Researcher: The target is a DUF86 domain-containing protein from Cyanophyceae, and the site spans several helices and a connecting loop. The binder is an 87-residue minibinder.

Target sequence: MNRDKSSLLDIFNAANRVLQFAKGMDKSVLATNEEKQSAILYQIIIIGEATKRLSPEFRSQYPEIPWKDIAGMRDILVHQYDKINATTLWDVVEKDIPELLELLNCLFPDFR

Starting binder: SLRGAKARVAIYQYLKERFSAEEVRIAFEIWDGEDEEANKISIEALEEIINALKELAATLDPNSPEYQEAMLMIERLEKALAAKKAQ

Predicted starting complex, target first:
């Protein structure tokens, strides 16, 4: 398995783990559960690091994928004082992660 | 935010049928804020891409995500074009 394929698999698996960890939650429940917030943030860090490991050549083949935004997802979640923004975290879980998975399934249908 | 990812793919498909892979890649890098990529494309090519996006937008429902993303891309490409012309 080449490095780009392995990194892409890491993105896909970490995104699925975010959905699994948040399963059955709503915004208010997630906002008060610091253990789940931390577990989800760790998966988002994995997504960002795996995205950065993708070769420039691979990323250039898929300009329709917003690689910069994907790599920076973790940064929008941490306030200047190192606190997790629970509202933004919920938006990432509810909207961004499902959109990422839909995009990956569309462009890489044989990958899983 | 990853909102509008489907619209981004639709815009990519439209442009890739009309322009070279390199021109489309450069346009998307400019859209993503890589302003120095504008140095890799001619004023004429950038104008043609902007015009093609305007033609696409004219066919779209103004309330659609595709229209909104096309207009944002046009705005960013026009800013890059203006900067190139000022050089």
């Amino acid at each position: 398995m080449n490095r780009d394929k392995s990194s892409l698999l890491d993105i896909f698996n970490a995104a699925n783990r975010v959905l699994q960890f948040a399963k059955g939650m709503d915004k208010s429940v997630l906002a008060t559960n610091e253990e789940k917030q931390s577990a989800i943030l760790y998966q988002i860090i994995i997504i960002g690091e795996a995205t950065k490991r993708l070769s420039p050549e691979f990323r250039s083949q898929y300009p329709e994928i917003p690689w910069k935004d994907i790599a920076g997802m973790r940064d929008i979640l941490v306030h200047q004082y190192d606190k997790i923004n629970a509202t933004t975290l919920w938006d990432v879980v509810e909207k961004d992660i499902p959109e990422l998975l839909e995009l990956l399934n569309c462009l890489f249908p044989d990958f899983r | 935010s990853l909102r509008g990812a489907k619209a981004r793919v639709a815009i990519y498909q439209y442009l890739k049928e009309r322009f070279s892979a390199e021109e489309v890649r450069i346009a998307f890098e400019i859209w993503d804020g890589e302003d120095e990529e504008a140095n890799k494309i001619s004023i004429e090519a950038l104008e043609e891409i902007i015009n093609a996006l305007k033609e696409l937008a004219a066919t779209l429902d103004p309330n659609s995500p595709e229209y909104q993303e096309a207009m944002l891309m046009i705005e960013r490409l026009e800013k890059a074009l203006a900067a190139k012309k000022a050089q």

How do they meet?

Modeller: The structures and binding effects here are all predictions, so experiments might show something different. Binder L2, in the N-terminal loop, lies against target D69, I70, D96 and L100. Binder R8, V9, Y12 and F28 gather around the target loop at P63 and E64. Binder K6 and E34 form salt bridges with target E102 and K68, respectively.

Researcher: In the binder's first helix, R8 hydrogen-bonds to the backbone of target P63 and E64, and Y12 rests against both. Could R8F/Y12N weaken the interaction?

Modeller: Yes, it likely weakens it greatly, leaving no reliable pose. Phenylalanine cannot supply arginine's hydrogen bonds, and asparagine covers less surface than tyrosine. Either loss could matter.

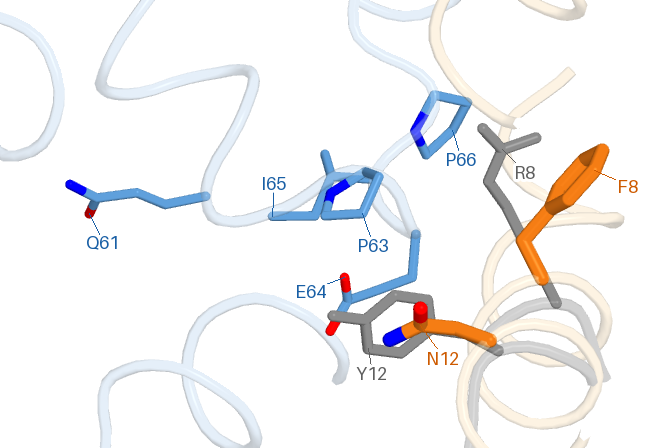
R8F/Y12N beside target P63, E64 and P66, with old side chains gray, new ones orange and target residues blue. These views use one predicted model apiece and draw its polar contacts as dashes; the text goes by what most predictions agree on, which may be fewer bonds.

Researcher: Binder D32, in helix 2, grazes target K68, while binder Q68, in helix 5, has no lasting contact. What does D32I/Q68R do to affinity?

Modeller: It lowers predicted affinity sharply, and the binder's placement becomes uncertain. Losing a negative charge near the lysine may contribute.

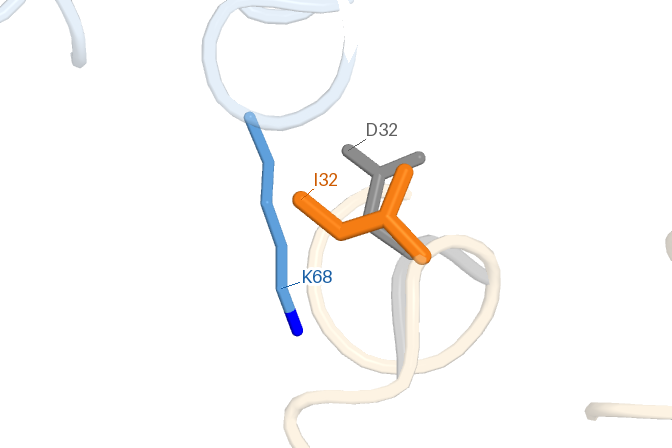
D32I overlaid on the parent's pose, near target K68.

Researcher: In the binder's opening loop, R3 sits near the like-charged target K95, and G4 makes no steady contact. Does R3H/G4W help or hurt?

Modeller: It is predicted to hurt badly, with no dependable pose. Replacing flexible glycine with bulky tryptophan may outweigh any relief of charge repulsion.

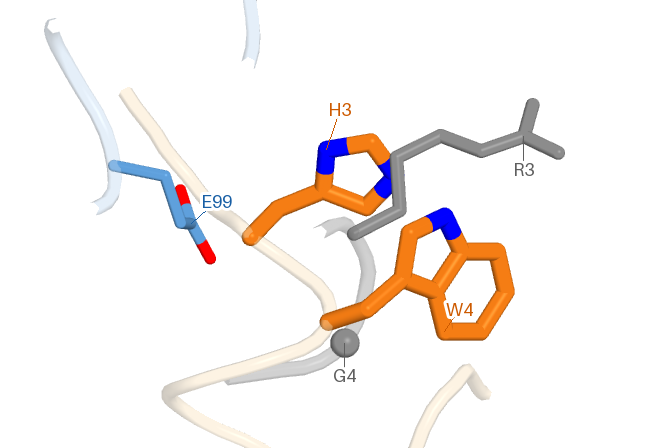
R3H/G4W overlaid on the parent's pose, near target E99.

Researcher: Binder Y12 covers target P63 and E64, while binder E69, in helix 5, has no stable contact. Is Y12F/E69Q an improvement or a regression?

Modeller: A predicted improvement, and it becomes the parent for the next changes. F12 keeps the same partners and Q69 gains none, so the contacts don't explain the gain. The tyrosine hydroxyl appears dispensable.

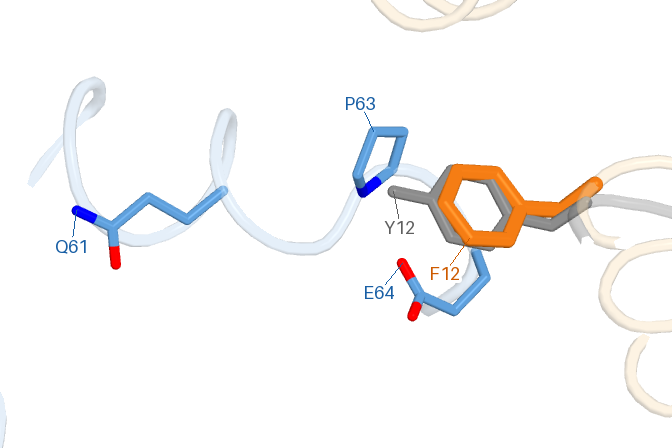
Y12F beside target Q61, P63 and E64.

Researcher: In this parent's helix 2, F28 leans on target P63, and D32 makes a backbone hydrogen bond to target K68. Does F28M/D32L hold on more tightly?

Modeller: Seemingly not; its modelled grip loosens greatly, with no settled pose. A flat ring may suit the proline better than flexible methionine does, and leucine removes a charge near the lysine.

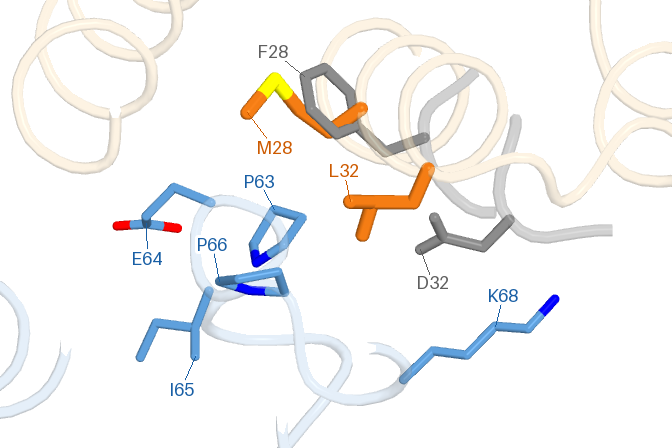
F28M/D32L near target P63, P66 and K68.

Researcher: If we make F28L/D32E at those same contacts, do we lose affinity?

Modeller: Yes, predicted affinity falls steeply, again without a trustworthy pose. Keeping the negative charge is not enough, so the ring, aspartate's shorter reach, or both may matter.

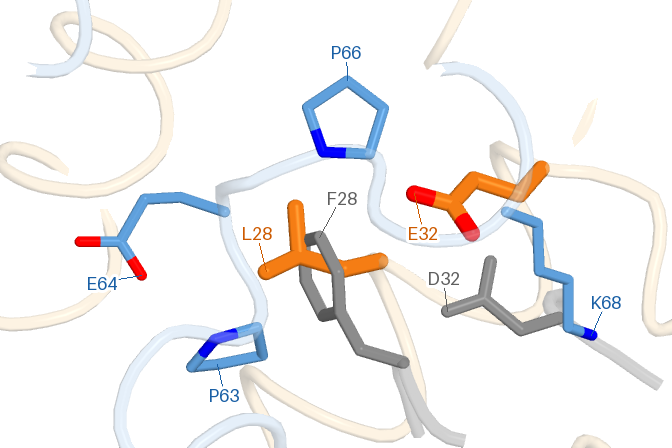
F28L/D32E near target P63, P66 and K68.

Researcher: Binder K6, in helix 1, now lies against target E99, and binder A52, in helix 4, has no regular partner. Could K6R/A52S weaken the interaction?

Modeller: Unlikely; it is expected to stay similar, and the parent is retained. R6 keeps that contact and adds a backbone hydrogen bond to target E99 and a salt bridge to E102. One positive side chain may simply substitute for the other.

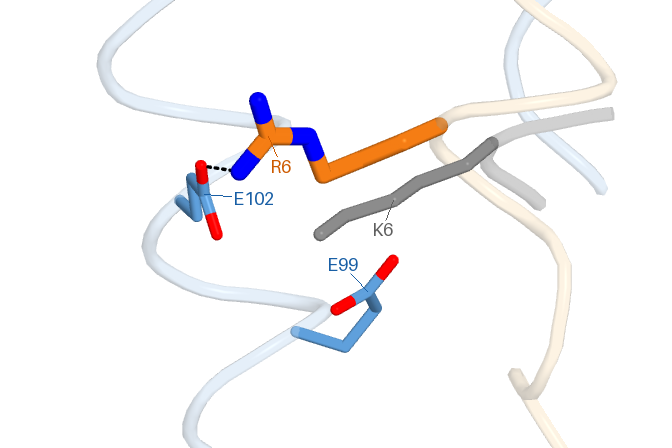
K6R beside target E99 and E102.

Researcher: Neither W31 in binder helix 2 nor P65 in binder helix 5 steadily touches the target. What does W31F/P65L do to affinity?

Modeller: It raises predicted affinity, and this variant becomes the parent. Neither new residue engages the target, so the contacts offer no explanation. Leucine generally suits helices better than proline, which might steady the binder, but the two changes aren't separated.

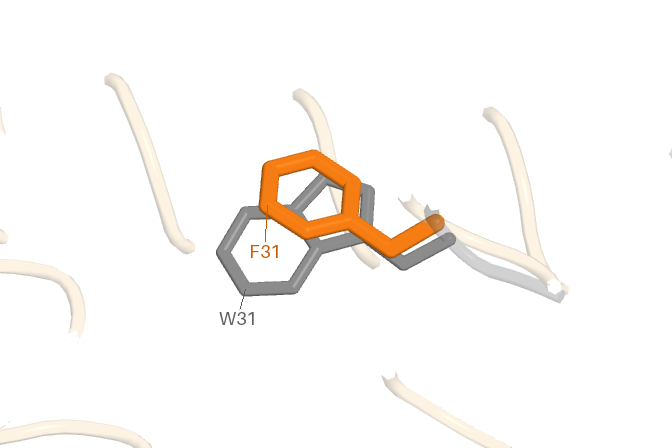
W31F, with no target residue close enough to draw.

Researcher: Binder R8 hydrogen-bonds to the target loop's backbone and lies along E64, I65 and P66, while binder F12 covers target P63 and E64. Does R8V/F12Y help or hurt?

Modeller: It hurts severely in the prediction, and no clear pose emerges. Tyrosine was compatible with the starting pose, so suspicion falls mainly on valine, which lacks arginine's reach and side-chain hydrogen bonds.

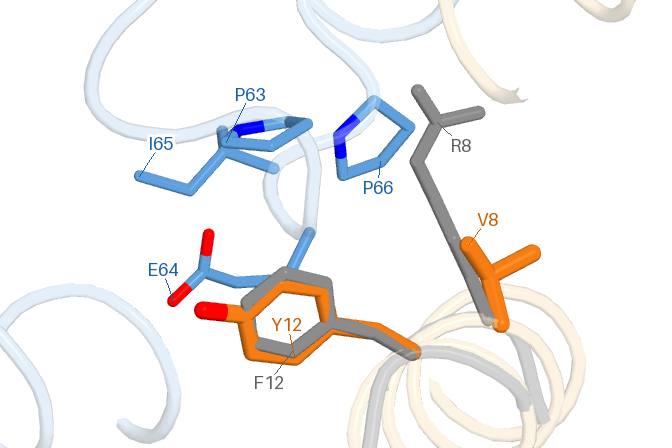
R8V/F12Y overlaid on the parent's pose, along target P63 to P66.

Researcher: Binder R3 only brushes target D96, and R25, in binder helix 2, rests on target S60. Is R3N/R25S an improvement or a regression?

Modeller: A predicted regression. N3 still just brushes target D96, while S25 scarcely reaches target S60 and P63. Serine may be too short to replace arginine's packing.

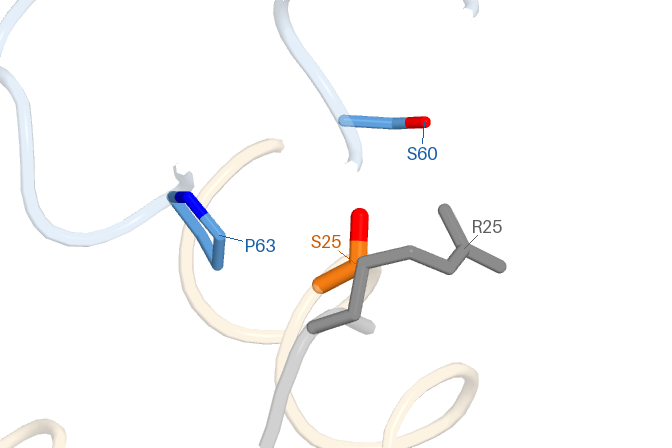
R25S near target S60 and P63.

Researcher: Binder L2 nestles among target D69, I70, D96 and L100, and in this parent K6 touches target E99 and pairs with E102. Does L2K/K6N hold on more tightly?

Modeller: Seemingly not; the computed grip is far looser and the pose unresolved. The changes put a charge into a partly hydrophobic patch and remove a salt bridge, both plausible costs.

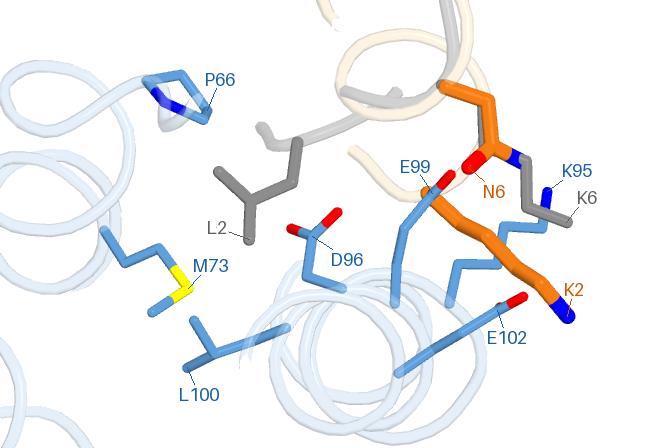
L2K/K6N overlaid on the parent's pose, near target D96, E99, L100 and E102.

Researcher: Binder R3 grazes target D96, and V9, in binder helix 1, contacts target E64. If we make R3Y/V9A, do we lose affinity?

Modeller: Yes, modelled affinity falls. Y3 only skims target D96 and E99, and A9 hardly reaches target E64, although binder R25 gains contact with target P63. Alanine probably gives up packing that tyrosine doesn't repay.

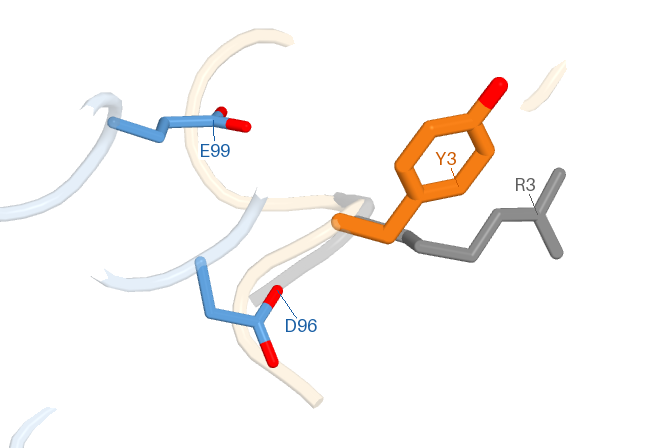
R3Y near target D96 and E99.

Researcher: With binder R3 at the edge of target D96 and binder F12 over target P63 and E64, could R3S/F12R weaken the interaction?

Modeller: Yes, it is predicted to weaken it greatly, with no reliable placement. Arginine might seem a match for the glutamate, but this spot may need a ring against the proline more than a charge.

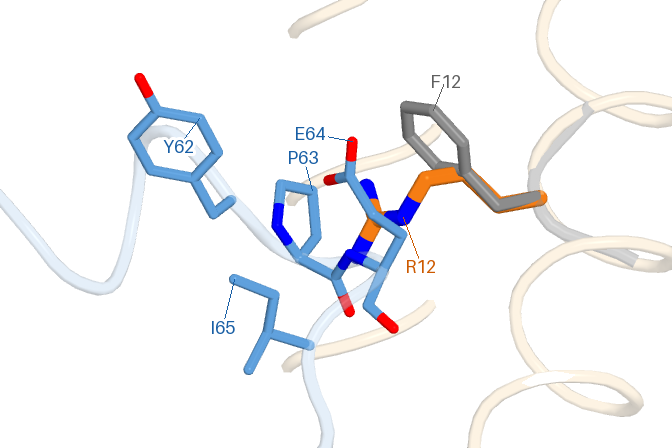
F12R overlaid on the parent's pose, near target P63 and E64.

Researcher: Binder L2 sits against target I70 and L100, and binder F12 against the target loop. What does L2Y/F12L do to affinity?

Modeller: It lowers computed affinity drastically, leaving the pose uncertain. Tyrosine may fit poorly in leucine's place, or leucine may cover the loop less well than a ring.

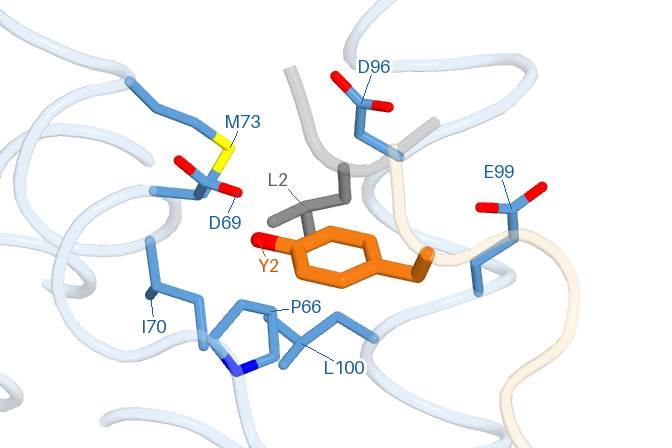
L2Y near target D69, I70, M73, D96 and L100.

Researcher: In binder helix 2, E29 has no steady partner, and D32 has its backbone hydrogen bond to target K68. Does E29I/D32M help or hurt?

Modeller: It is expected to hurt greatly, with no convincing pose. Two acidic residues turn hydrophobic, possibly a poor match near the lysine. Every replacement of D32 so far has had a companion change, so its own role remains an inference.

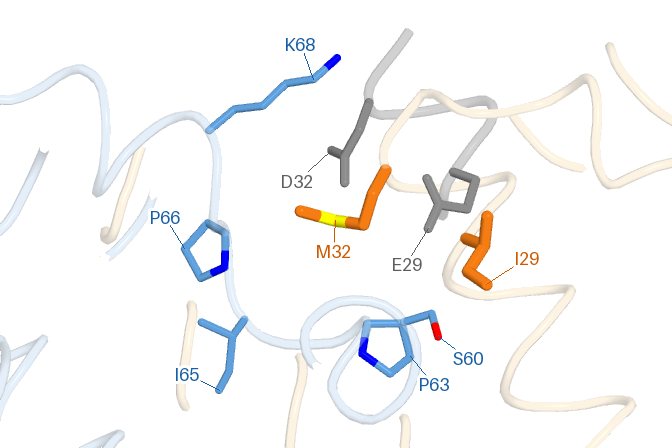
E29I/D32M near target S60, P63 and K68.

Researcher: Returning to binder L2 on target I70 and L100, and binder F12 on target P63 and E64, is L2N/F12D an improvement or a regression?

Modeller: A large predicted regression, without a dependable pose. Both hydrophobic side chains become small and polar, and the aspartate may also repel target E64.

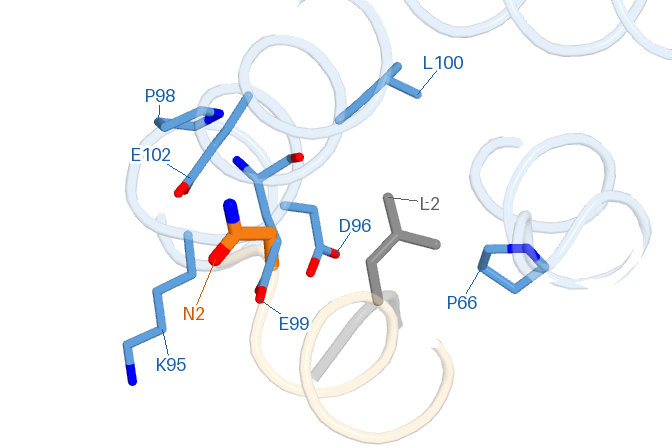
L2N overlaid on the parent's pose, near target D96, E99 and L100.

Researcher: Binder K6 meets target E99 and E102, and binder V9 meets target E64. Does K6R/V9I hold on more tightly?

Modeller: Seemingly not; its predicted grip loosens greatly. Yet R6 keeps the salt bridge to target E102, though it leaves E99, and I9 reaches target L103 and L107 as well as E64. These contacts don't explain the drop. K6R appeared earlier in a neutral variant, which tentatively points to isoleucine's extra bulk.

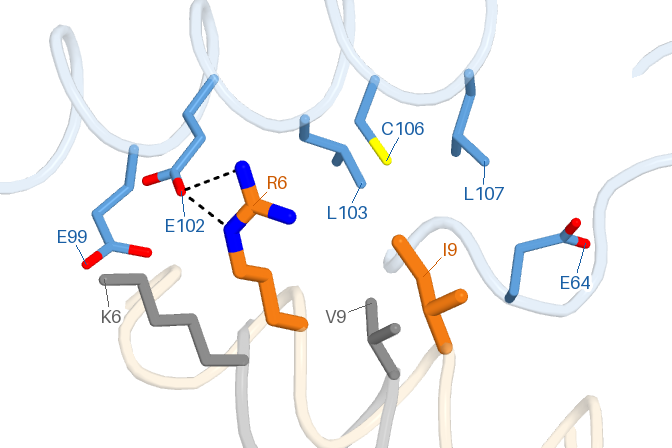
K6R/V9I near target E64, E102, L103 and L107.

Researcher: Binder R3 still only grazes target D96, and binder A52 has no lasting contact. If we make R3L/A52S, do we lose affinity?

Modeller: No, we gain a great deal of predicted affinity, and this becomes the parent. The binder's opening loop shifts. L3 takes over L2's place against target D69, I70 and D96, also touching M73 and making a backbone hydrogen bond to D96. L2 now lies against target M73, I76, T88 and V92, and binder S1 hydrogen-bonds to target D91 and D96.

Two leucines covering more hydrophobic surface probably explain the gain. S52 has no steady contact and appeared in that earlier neutral variant, though R3L is never tested alone.

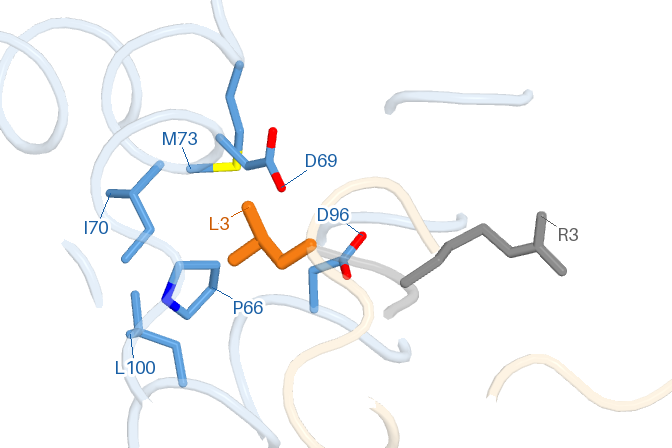
R3L near target D69, I70, M73 and D96, with the old binder overlaid on the new pose.

Researcher: Binder L2 now contacts target M73, I76, T88 and V92, and binder D32 keeps its backbone bond to target K68. Could L2K/D32W weaken the interaction?

Modeller: Yes, a severe weakening is predicted, with no settled pose. Lysine likely suits this largely hydrophobic patch poorly, and tryptophan replaces a small acid with a bulky ring.

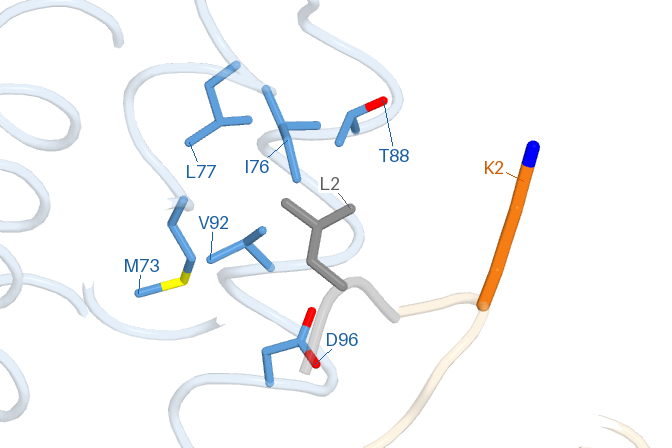
L2K overlaid on the parent's pose, near target M73, I76, T88 and V92.

Researcher: Which design comes out best overall?

Modeller: The one carrying R3L/Y12F/W31F/A52S/P65L/E69Q. It is predicted to bind far better than the starting design, and its interface is modelled with confidence.

Final binder: SLLGAKARVAIFQYLKERFSAEEVRIAFEIFDGEDEEANKISIEALEEIINSLKELAATLDPNSLEYQQAMLMIERLEKALAAKKAQ

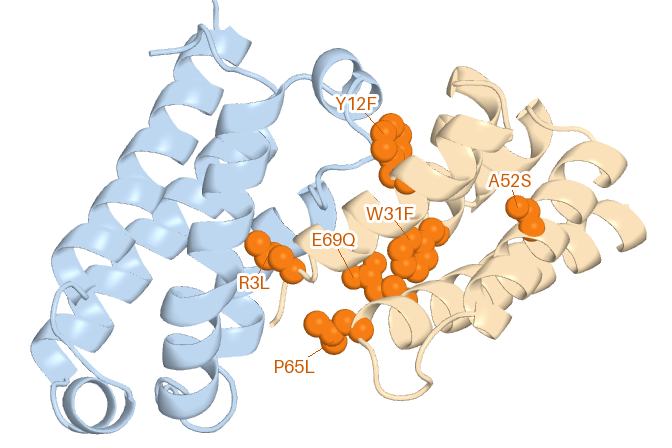
The final complex, with the target pale blue, the binder pale orange and side chains that differ from the start as orange spheres.

Researcher: What does this target want from a binder?

Modeller: The predictions favor two anchors. One is a pair of leucines at binder positions 2 and 3, covering target I70, M73, I76 and V92, with backbone hydrogen bonds to D96. The other surrounds the target loop from P63 to P66, where binder R8 hydrogen-bonds to the backbone and the rings of F12 and F28 meet target P63.

Around these, they favor a positive side chain at binder position 6 near target E99 and E102, valine at 9 against target L103, arginine at 25 against target S60, and aspartate at 32 beside target K68.

Because the changes come in pairs, each preference is an inference. The predictions disfavor variants that put charged, polar or aromatic residues at binder position 2, remove R8 or the rings at 12 and 28, resize V9, shorten R25 or replace D32.